Student: The target is a plasmid stabilization system protein from Alphaproteobacteria: MAFRLTPQAEMDIEEIASFIAVDSPSAAAGWYEKMLRRCRRLGEMPGLGVSRPEVRGGLRSLAAGNSLILYRQAADGAAEIVRVVHGARKWQDLLDG

The starting binder is a nanobody: EVQLVESGGGLVQPGGSLRLSCAASGFLFLIATMSWVRQAPGKGLEWIGRISYDGSTAYNPSLESLVTISRDNSKNTLYLQMNSLRAEDTATYYCARSRLPVFGDEFPFDYWGQGTTVTVSS

Modelled complex:
Amino acid sequence: MAFRLTPQAEMDIEEIASFIAVDSPSAAAGWYEKMLRRCRRLGEMPGLGVSRPEVRGGLRSLAAGNSLILYRQAADGAAEIVRVVHGARKWQDLLDG
Amino acid sequence: EVQLVESGGGLVQPGGSLRLSCAASGFLFLIATMSWVRQAPGKGLEWIGRISYDGSTAYNPSLESLVTISRDNSKNTLYLQMNSLRAEDTATYYCARSRLPVFGDEFPFDYWGQGTTVTVSS
């Protein structure tokens, strides 16, 4: 099964990769490859992450190094990546908007 | 703003070779999946191939032996090498950016260049 990104998740990924690329384009590419691999894994195994009903019903999270992937399983079975957060940022505030 | 500018088109003799370039700006090129597409006069769009962030490529099977797509992330530039050109390769050639990864072989394109024209004639 596949994954897909919401528009905001696409923006999150580009923003994080751009931040990393300022110091190291190769590290940005490495981070992106690992992120894609984790997203693909979630498409295969949507239950891999932690359920987060305290934030939003149906929401799950998966840690990926210094990043957190926020996702849900869509009606068609795909993993829908809702947000990607890097570092110690408080991700709960990003979802309340 | 996203900009894609193709160059390197022109007149070439049958059997010749040509390398097209696409200069990219306004986005993080190193993680983008990029494609080449062409349109012969009076015909529809024909997908040539793509290159992913990691350099992996996929090609239209009918063109696979004639073309090579490469990228130079340090120059934000996409390339199309074409060999053994024939009159039927006369077309306007476009580079296009795919949205960030979608599972499957087809990519929705969100930005296109203006195109560069290649004419193959003796």

Where do they meet?

Tutor: On a mostly helical surface. Numbering runs sequentially along each chain, without an antibody scheme. In the binder's CDR1 loop, L28 lies against target E14, A17 and S18, L30 against P25, A28 and A29, and I31 against A17 and Y32. Y53 in CDR2 covers target Y32, E33 and L36. In CDR3, R99 forms a salt bridge with target E10, while L100, P101 and F103 meet target L5, L36 and A2, respectively. Every structure, gain, loss and neutral result here is computed rather than measured.

Student: Call the best design so far the reference. How does I31M compare with it?

Tutor: Predicted affinity falls sharply. Isoleucine rests against target A17 and Y32, whereas the methionine mutant cannot be placed reliably. A longer, more flexible side chain may fit that patch poorly.

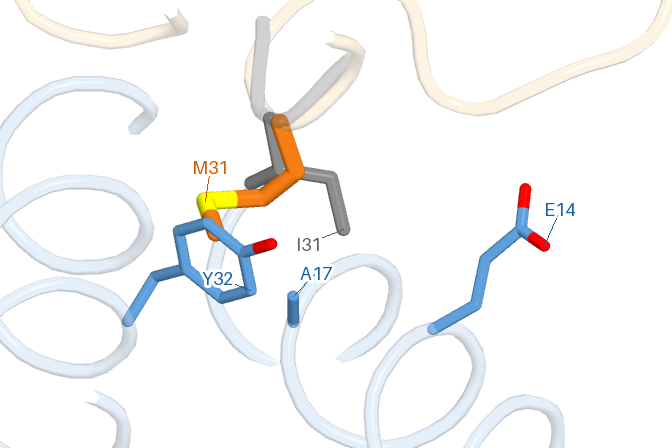
I31M laid onto the earlier pose, with the old side chain gray, the new one orange and target E14, A17 and Y32 blue. Here and below, any dashes link polar atoms that lie close in one sampled model; the text counts only contacts that most of the models share.

Student: What about A32R, next door in CDR1?

Tutor: It outperforms the reference by a wide margin in silico and replaces it. Alanine has no consistent partner, but arginine forms salt bridges with target E10 and E14. Binder L100 also gains a backbone hydrogen bond to E10 and contact with target Y32. These gains seem to outweigh binder D110 coming near the similarly charged E10.

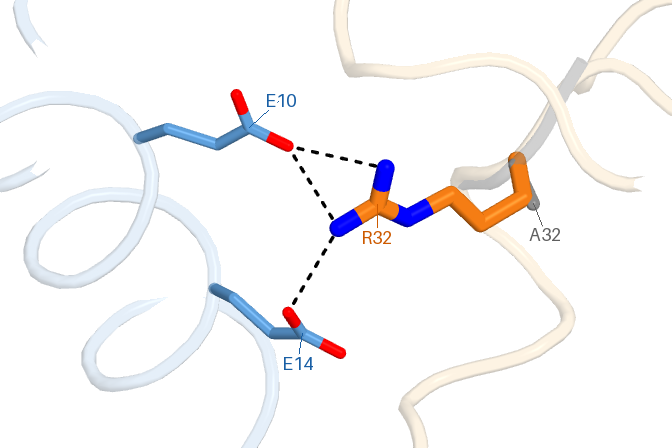
A32R with target E10 and E14.

Student: With R32 in place, what does I31L do?

Tutor: Predicted affinity falls. Isoleucine here touches target E14, A17 and Y32, and leucine keeps only the latter two. The side chains are isomers, so the position of the branch probably matters.

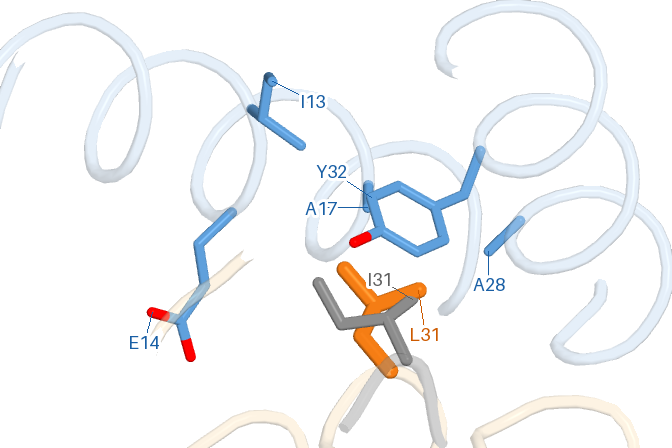
I31L with target I13, E14, A17, A28 and Y32.

Student: And P101G in CDR3?

Tutor: Predicted affinity rises, and this mutant becomes the reference. Proline sits against target F3 and L36, while glycine only grazes F3, L5 and Y32. Those contacts don't explain the gain, though removing proline's ring may let the loop settle more comfortably.

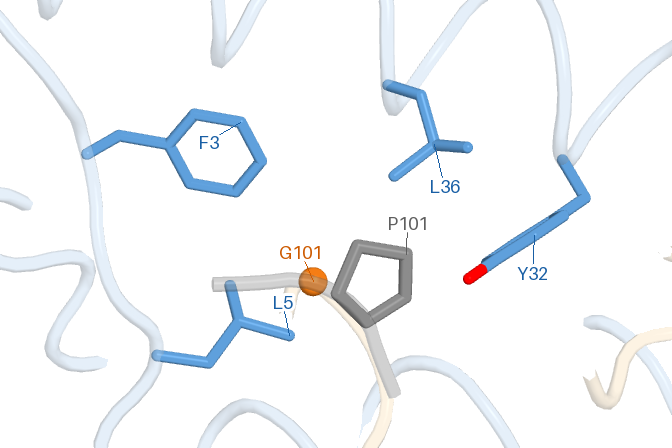
P101G with target F3, L5, Y32 and L36.

Student: How does Y53H in CDR2 fare?

Tutor: Predicted affinity is about level, so the reference keeps tyrosine. Histidine retains target Y32 and E33 and adds a hydrogen bond to E33, but loses L36. Binder D54 also approaches the like-charged E33, so gains and costs may cancel.

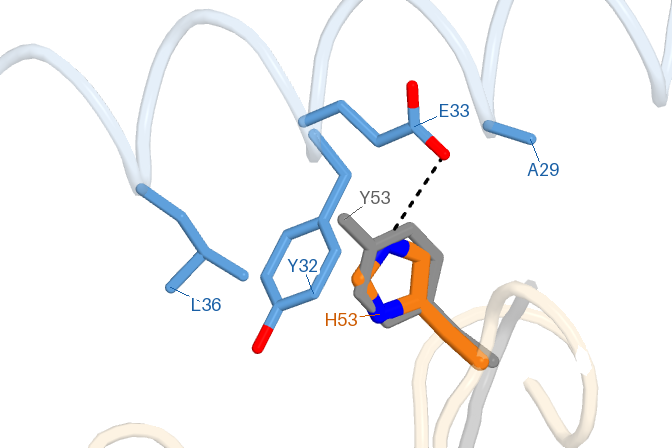
Y53H with target A29, Y32, E33 and L36.

Student: What happens with F27R in CDR1?

Tutor: It underperforms badly in silico. Phenylalanine only brushes target E14, yet the arginine mutant has no dependable binding arrangement. So little direct contact cannot explain the loss. Perhaps the ring supports the loop's shape.

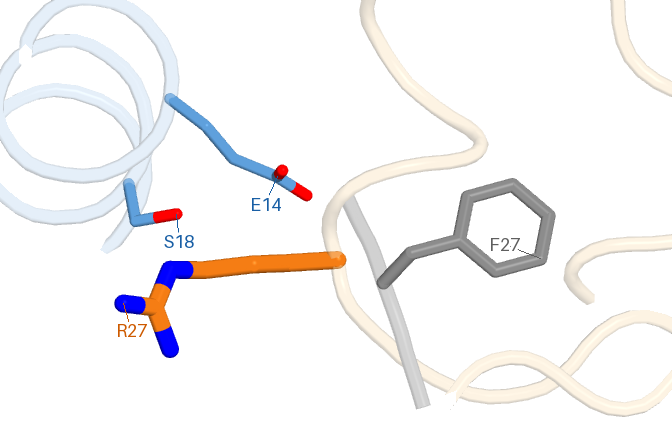
F27R laid onto the earlier pose, with target E14 and S18.

Student: And L28F?

Tutor: Predicted affinity falls. Phenylalanine keeps leucine's backbone hydrogen bond to target E14 and its contacts with E14, A17 and S18, even adding A21. However, binder L30 loses target A29, and binder F103 loses target F3. Accommodating the ring may disturb the fit elsewhere.

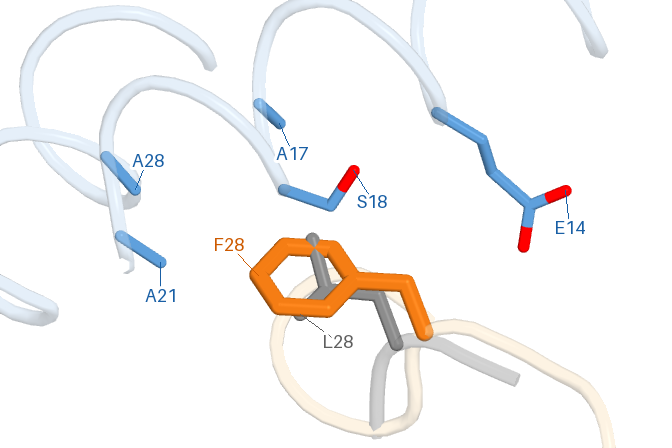
L28F with target E14, A17, S18, A21 and A28.

Student: What does L28H do at the same position?

Tutor: It brings a steep fall in predicted affinity. Leucine's contacts along the target helix give way to an uncertain placement. A polar ring is plausibly a poor cover for the methyl group of target A17.

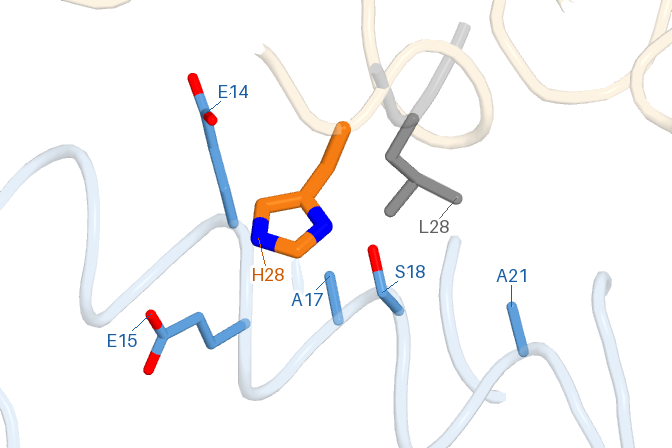
L28H with target E14, E15, A17, S18 and A21.

Student: How about I31P?

Tutor: This mutant greatly underperforms the reference in silico, and no convincing complex emerges. Proline removes the branched side chain that meets target A17 and Y32. It also restricts the backbone and lacks an amide hydrogen, so it may distort CDR1.

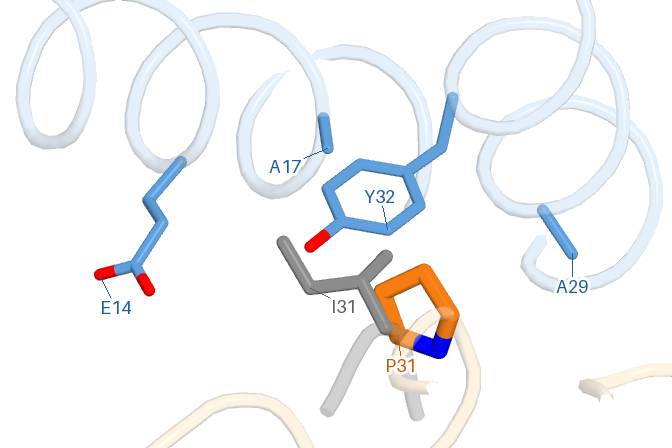
I31P with target E14, A17, A29 and Y32.

Student: And F27N?

Tutor: Predicted affinity falls a long way. The light touch on target E14 is again little to lose, yet the mutant's position is unresolved. Neutral asparagine suffers as arginine does, which points to the missing phenylalanine more than to charge.

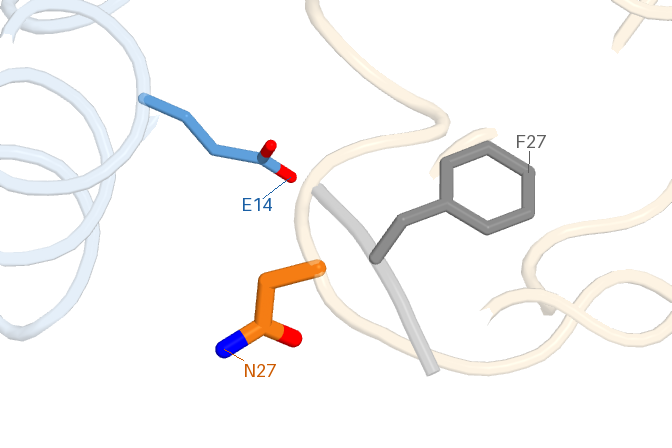
F27N laid onto the earlier pose, with target E14.

Student: What does I31M do now that the reference carries R32 and G101?

Tutor: Again it underperforms heavily in silico. Isoleucine's fit against target A17 and Y32 has no reliable counterpart in the mutant. The substitutions elsewhere apparently do not make this position tolerant of methionine.

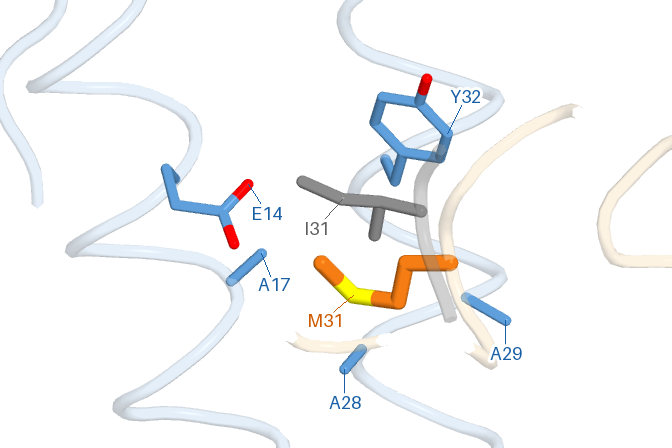
I31M with target E14, A17, A28, A29 and Y32.

Student: What about two substitutions together, L100S/G101I?

Tutor: Predicted affinity falls. Leucine lies against target E10, I13 and Y32, with a backbone hydrogen bond to E10, while serine offers only a hydrogen bond to E10. Unlike the lightly engaged glycine, isoleucine presses against E10, I13 and E14, and its backbone hydrogen-bonds to E10 and Y32.

The binder shifts, bringing its V102 onto target L5 and L36 and its F103 onto L5. Meanwhile binder L28 loses target E14 and S18, hydrogen bond included. The CDR3 gains may come at CDR1's expense, but neither substitution can be blamed alone.

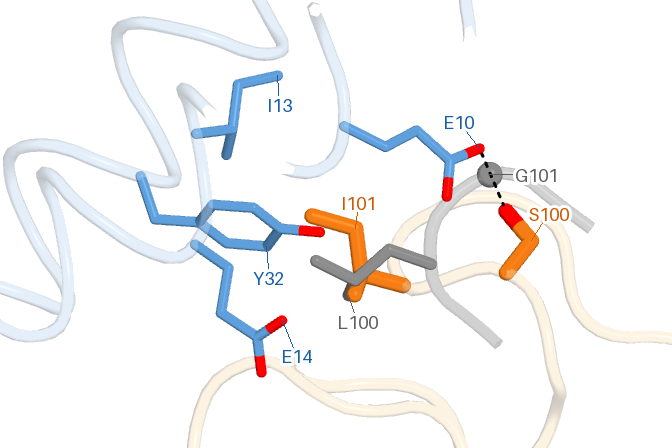
L100S/G101I with the old binder laid onto the new pose, beside target E10, I13, E14 and Y32.

Student: How does L28I compare?

Tutor: It underperforms in silico. Isoleucine still meets target E14 and A17, but loses S18 and the backbone hydrogen bond to E14. Target E10 also loses its salt bridge with binder R32 and its hydrogen bond with the L100 backbone. Branching nearer the backbone may nudge the loop out of register.

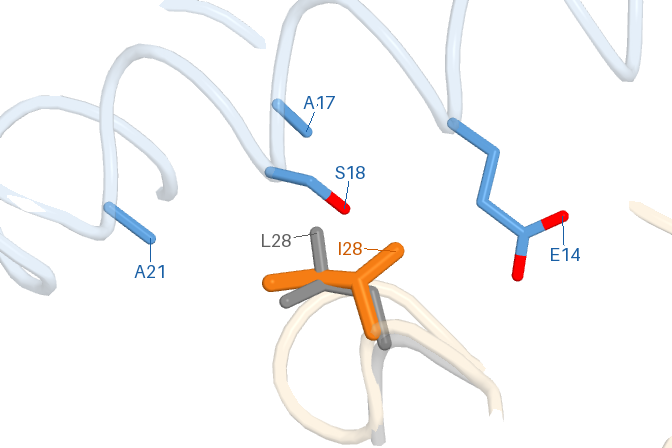
L28I with target E14, A17, S18 and A21.

Student: And Y53N/G101Y?

Tutor: Predicted affinity falls for this pair. Asparagine keeps target Y32 and hydrogen-bonds to E33, but gives up tyrosine's packing against E33 and L36. The new Y101 rests on target F3 and L5, which glycine only skims. Binder L100 gains a backbone hydrogen bond to target Y32, and binder F103 trades target F3 for A2. Reduced coverage at 53 or lost flexibility at 101 could be responsible.

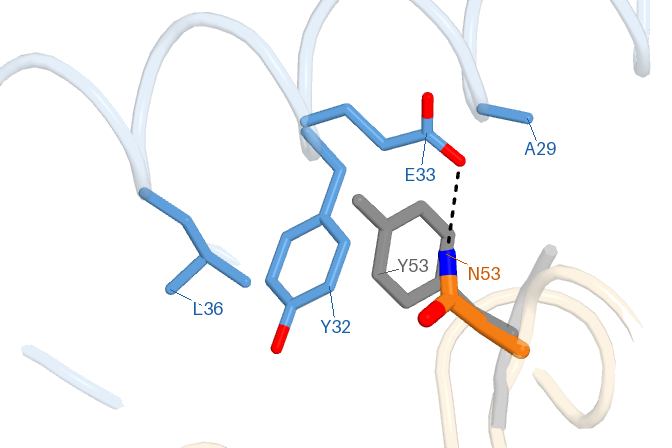
Y53N with target A29, Y32, E33 and L36.

Student: What comes of R32Y/F103P?

Tutor: It outperforms the reference in silico, and both substitutions are carried forward. Arginine's salt bridges to target E10 and E14 disappear, but the binder's new Y32 lies against E14 and hydrogen-bonds to it. Proline at 103 gives up target F3 and finds no lasting partner. Binder R99 gains packing against E10, while L100 loses its backbone hydrogen bond there. Tyrosine may suit E14 well, or proline may steady CDR3, but their effects cannot be separated.

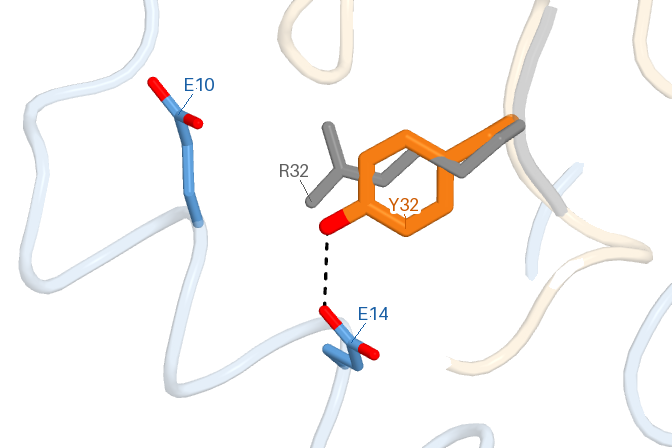
R32Y with target E10 and E14.

Student: On that reference, what does F27I do?

Tutor: Predicted affinity falls steeply. The faint contact with target E14 fades, binder I31 loses E14 too, and binder R99 loses a hydrogen bond to the backbone of target L5. Hydrophobicity alone seems insufficient at 27, consistent with the ring having a structural role.

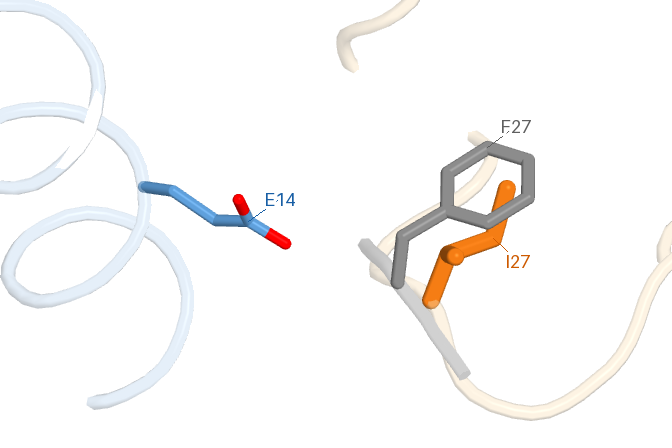
F27I with target E14.

Student: And L28A/Y53R?

Tutor: It underperforms severely in silico, leaving no trustworthy placement. Alanine shortens the side chain that spans target E14, A17 and S18, while arginine replaces the ring covering target Y32, E33 and L36. Either loss, or both, could account for it.

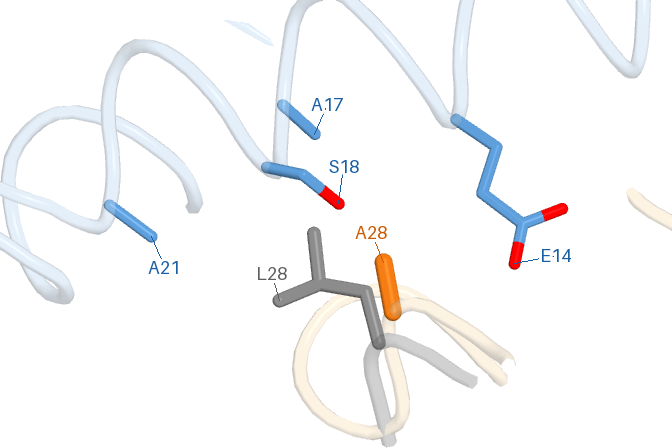
L28A with target E14, A17, S18 and A21.

Student: Which design ranks highest overall?

Tutor: The one carrying A32Y/P101G/F103P relative to the start. Its predicted affinity is far higher than the starting design's, though confidence in its modelled interface is moderate. Its sequence is: EVQLVESGGGLVQPGGSLRLSCAASGFLFLIYTMSWVRQAPGKGLEWIGRISYDGSTAYNPSLESLVTISRDNSKNTLYLQMNSLRAEDTATYYCARSRLGVPGDEFPFDYWGQGTTVTVSS

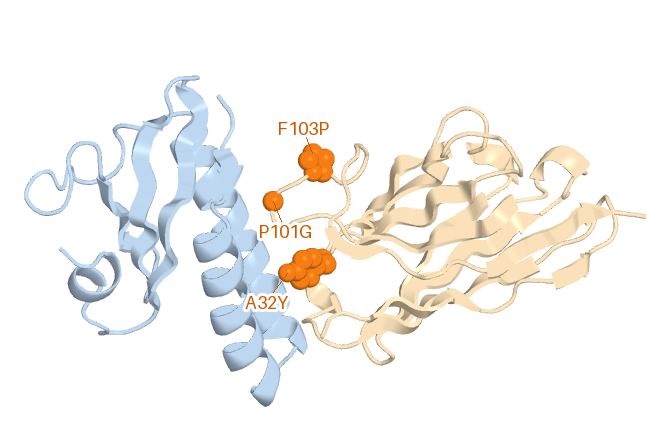
The final complex, with the target pale blue, the binder pale orange and side chains that differ from the start as orange spheres.

Student: So what does this target want from a binder?

Tutor: The predictions favor precisely shaped hydrophobic side chains in CDR1: leucine at 28 and isoleucine at 31, both around target A17. They also favor phenylalanine at 27, despite its minimal contact. Binder L30 covers target P25 and A29, though no mutant tests it.

Target E10 and E14 appear to want charged or hydrogen-bonding partners. Binder R99 pairs with E10, and position 32 reaches E14 with arginine or, alongside P103, tyrosine. At binder position 53, tyrosine and histidine serve about equally against target Y32 and E33. In CDR3, the favored combination is leucine at 100, against target E10, I13 and Y32, followed by glycine.

The predictions argue against replacing F27, reshaping L28 or I31 even conservatively, and adding contacts in one place at the cost of CDR1's fit.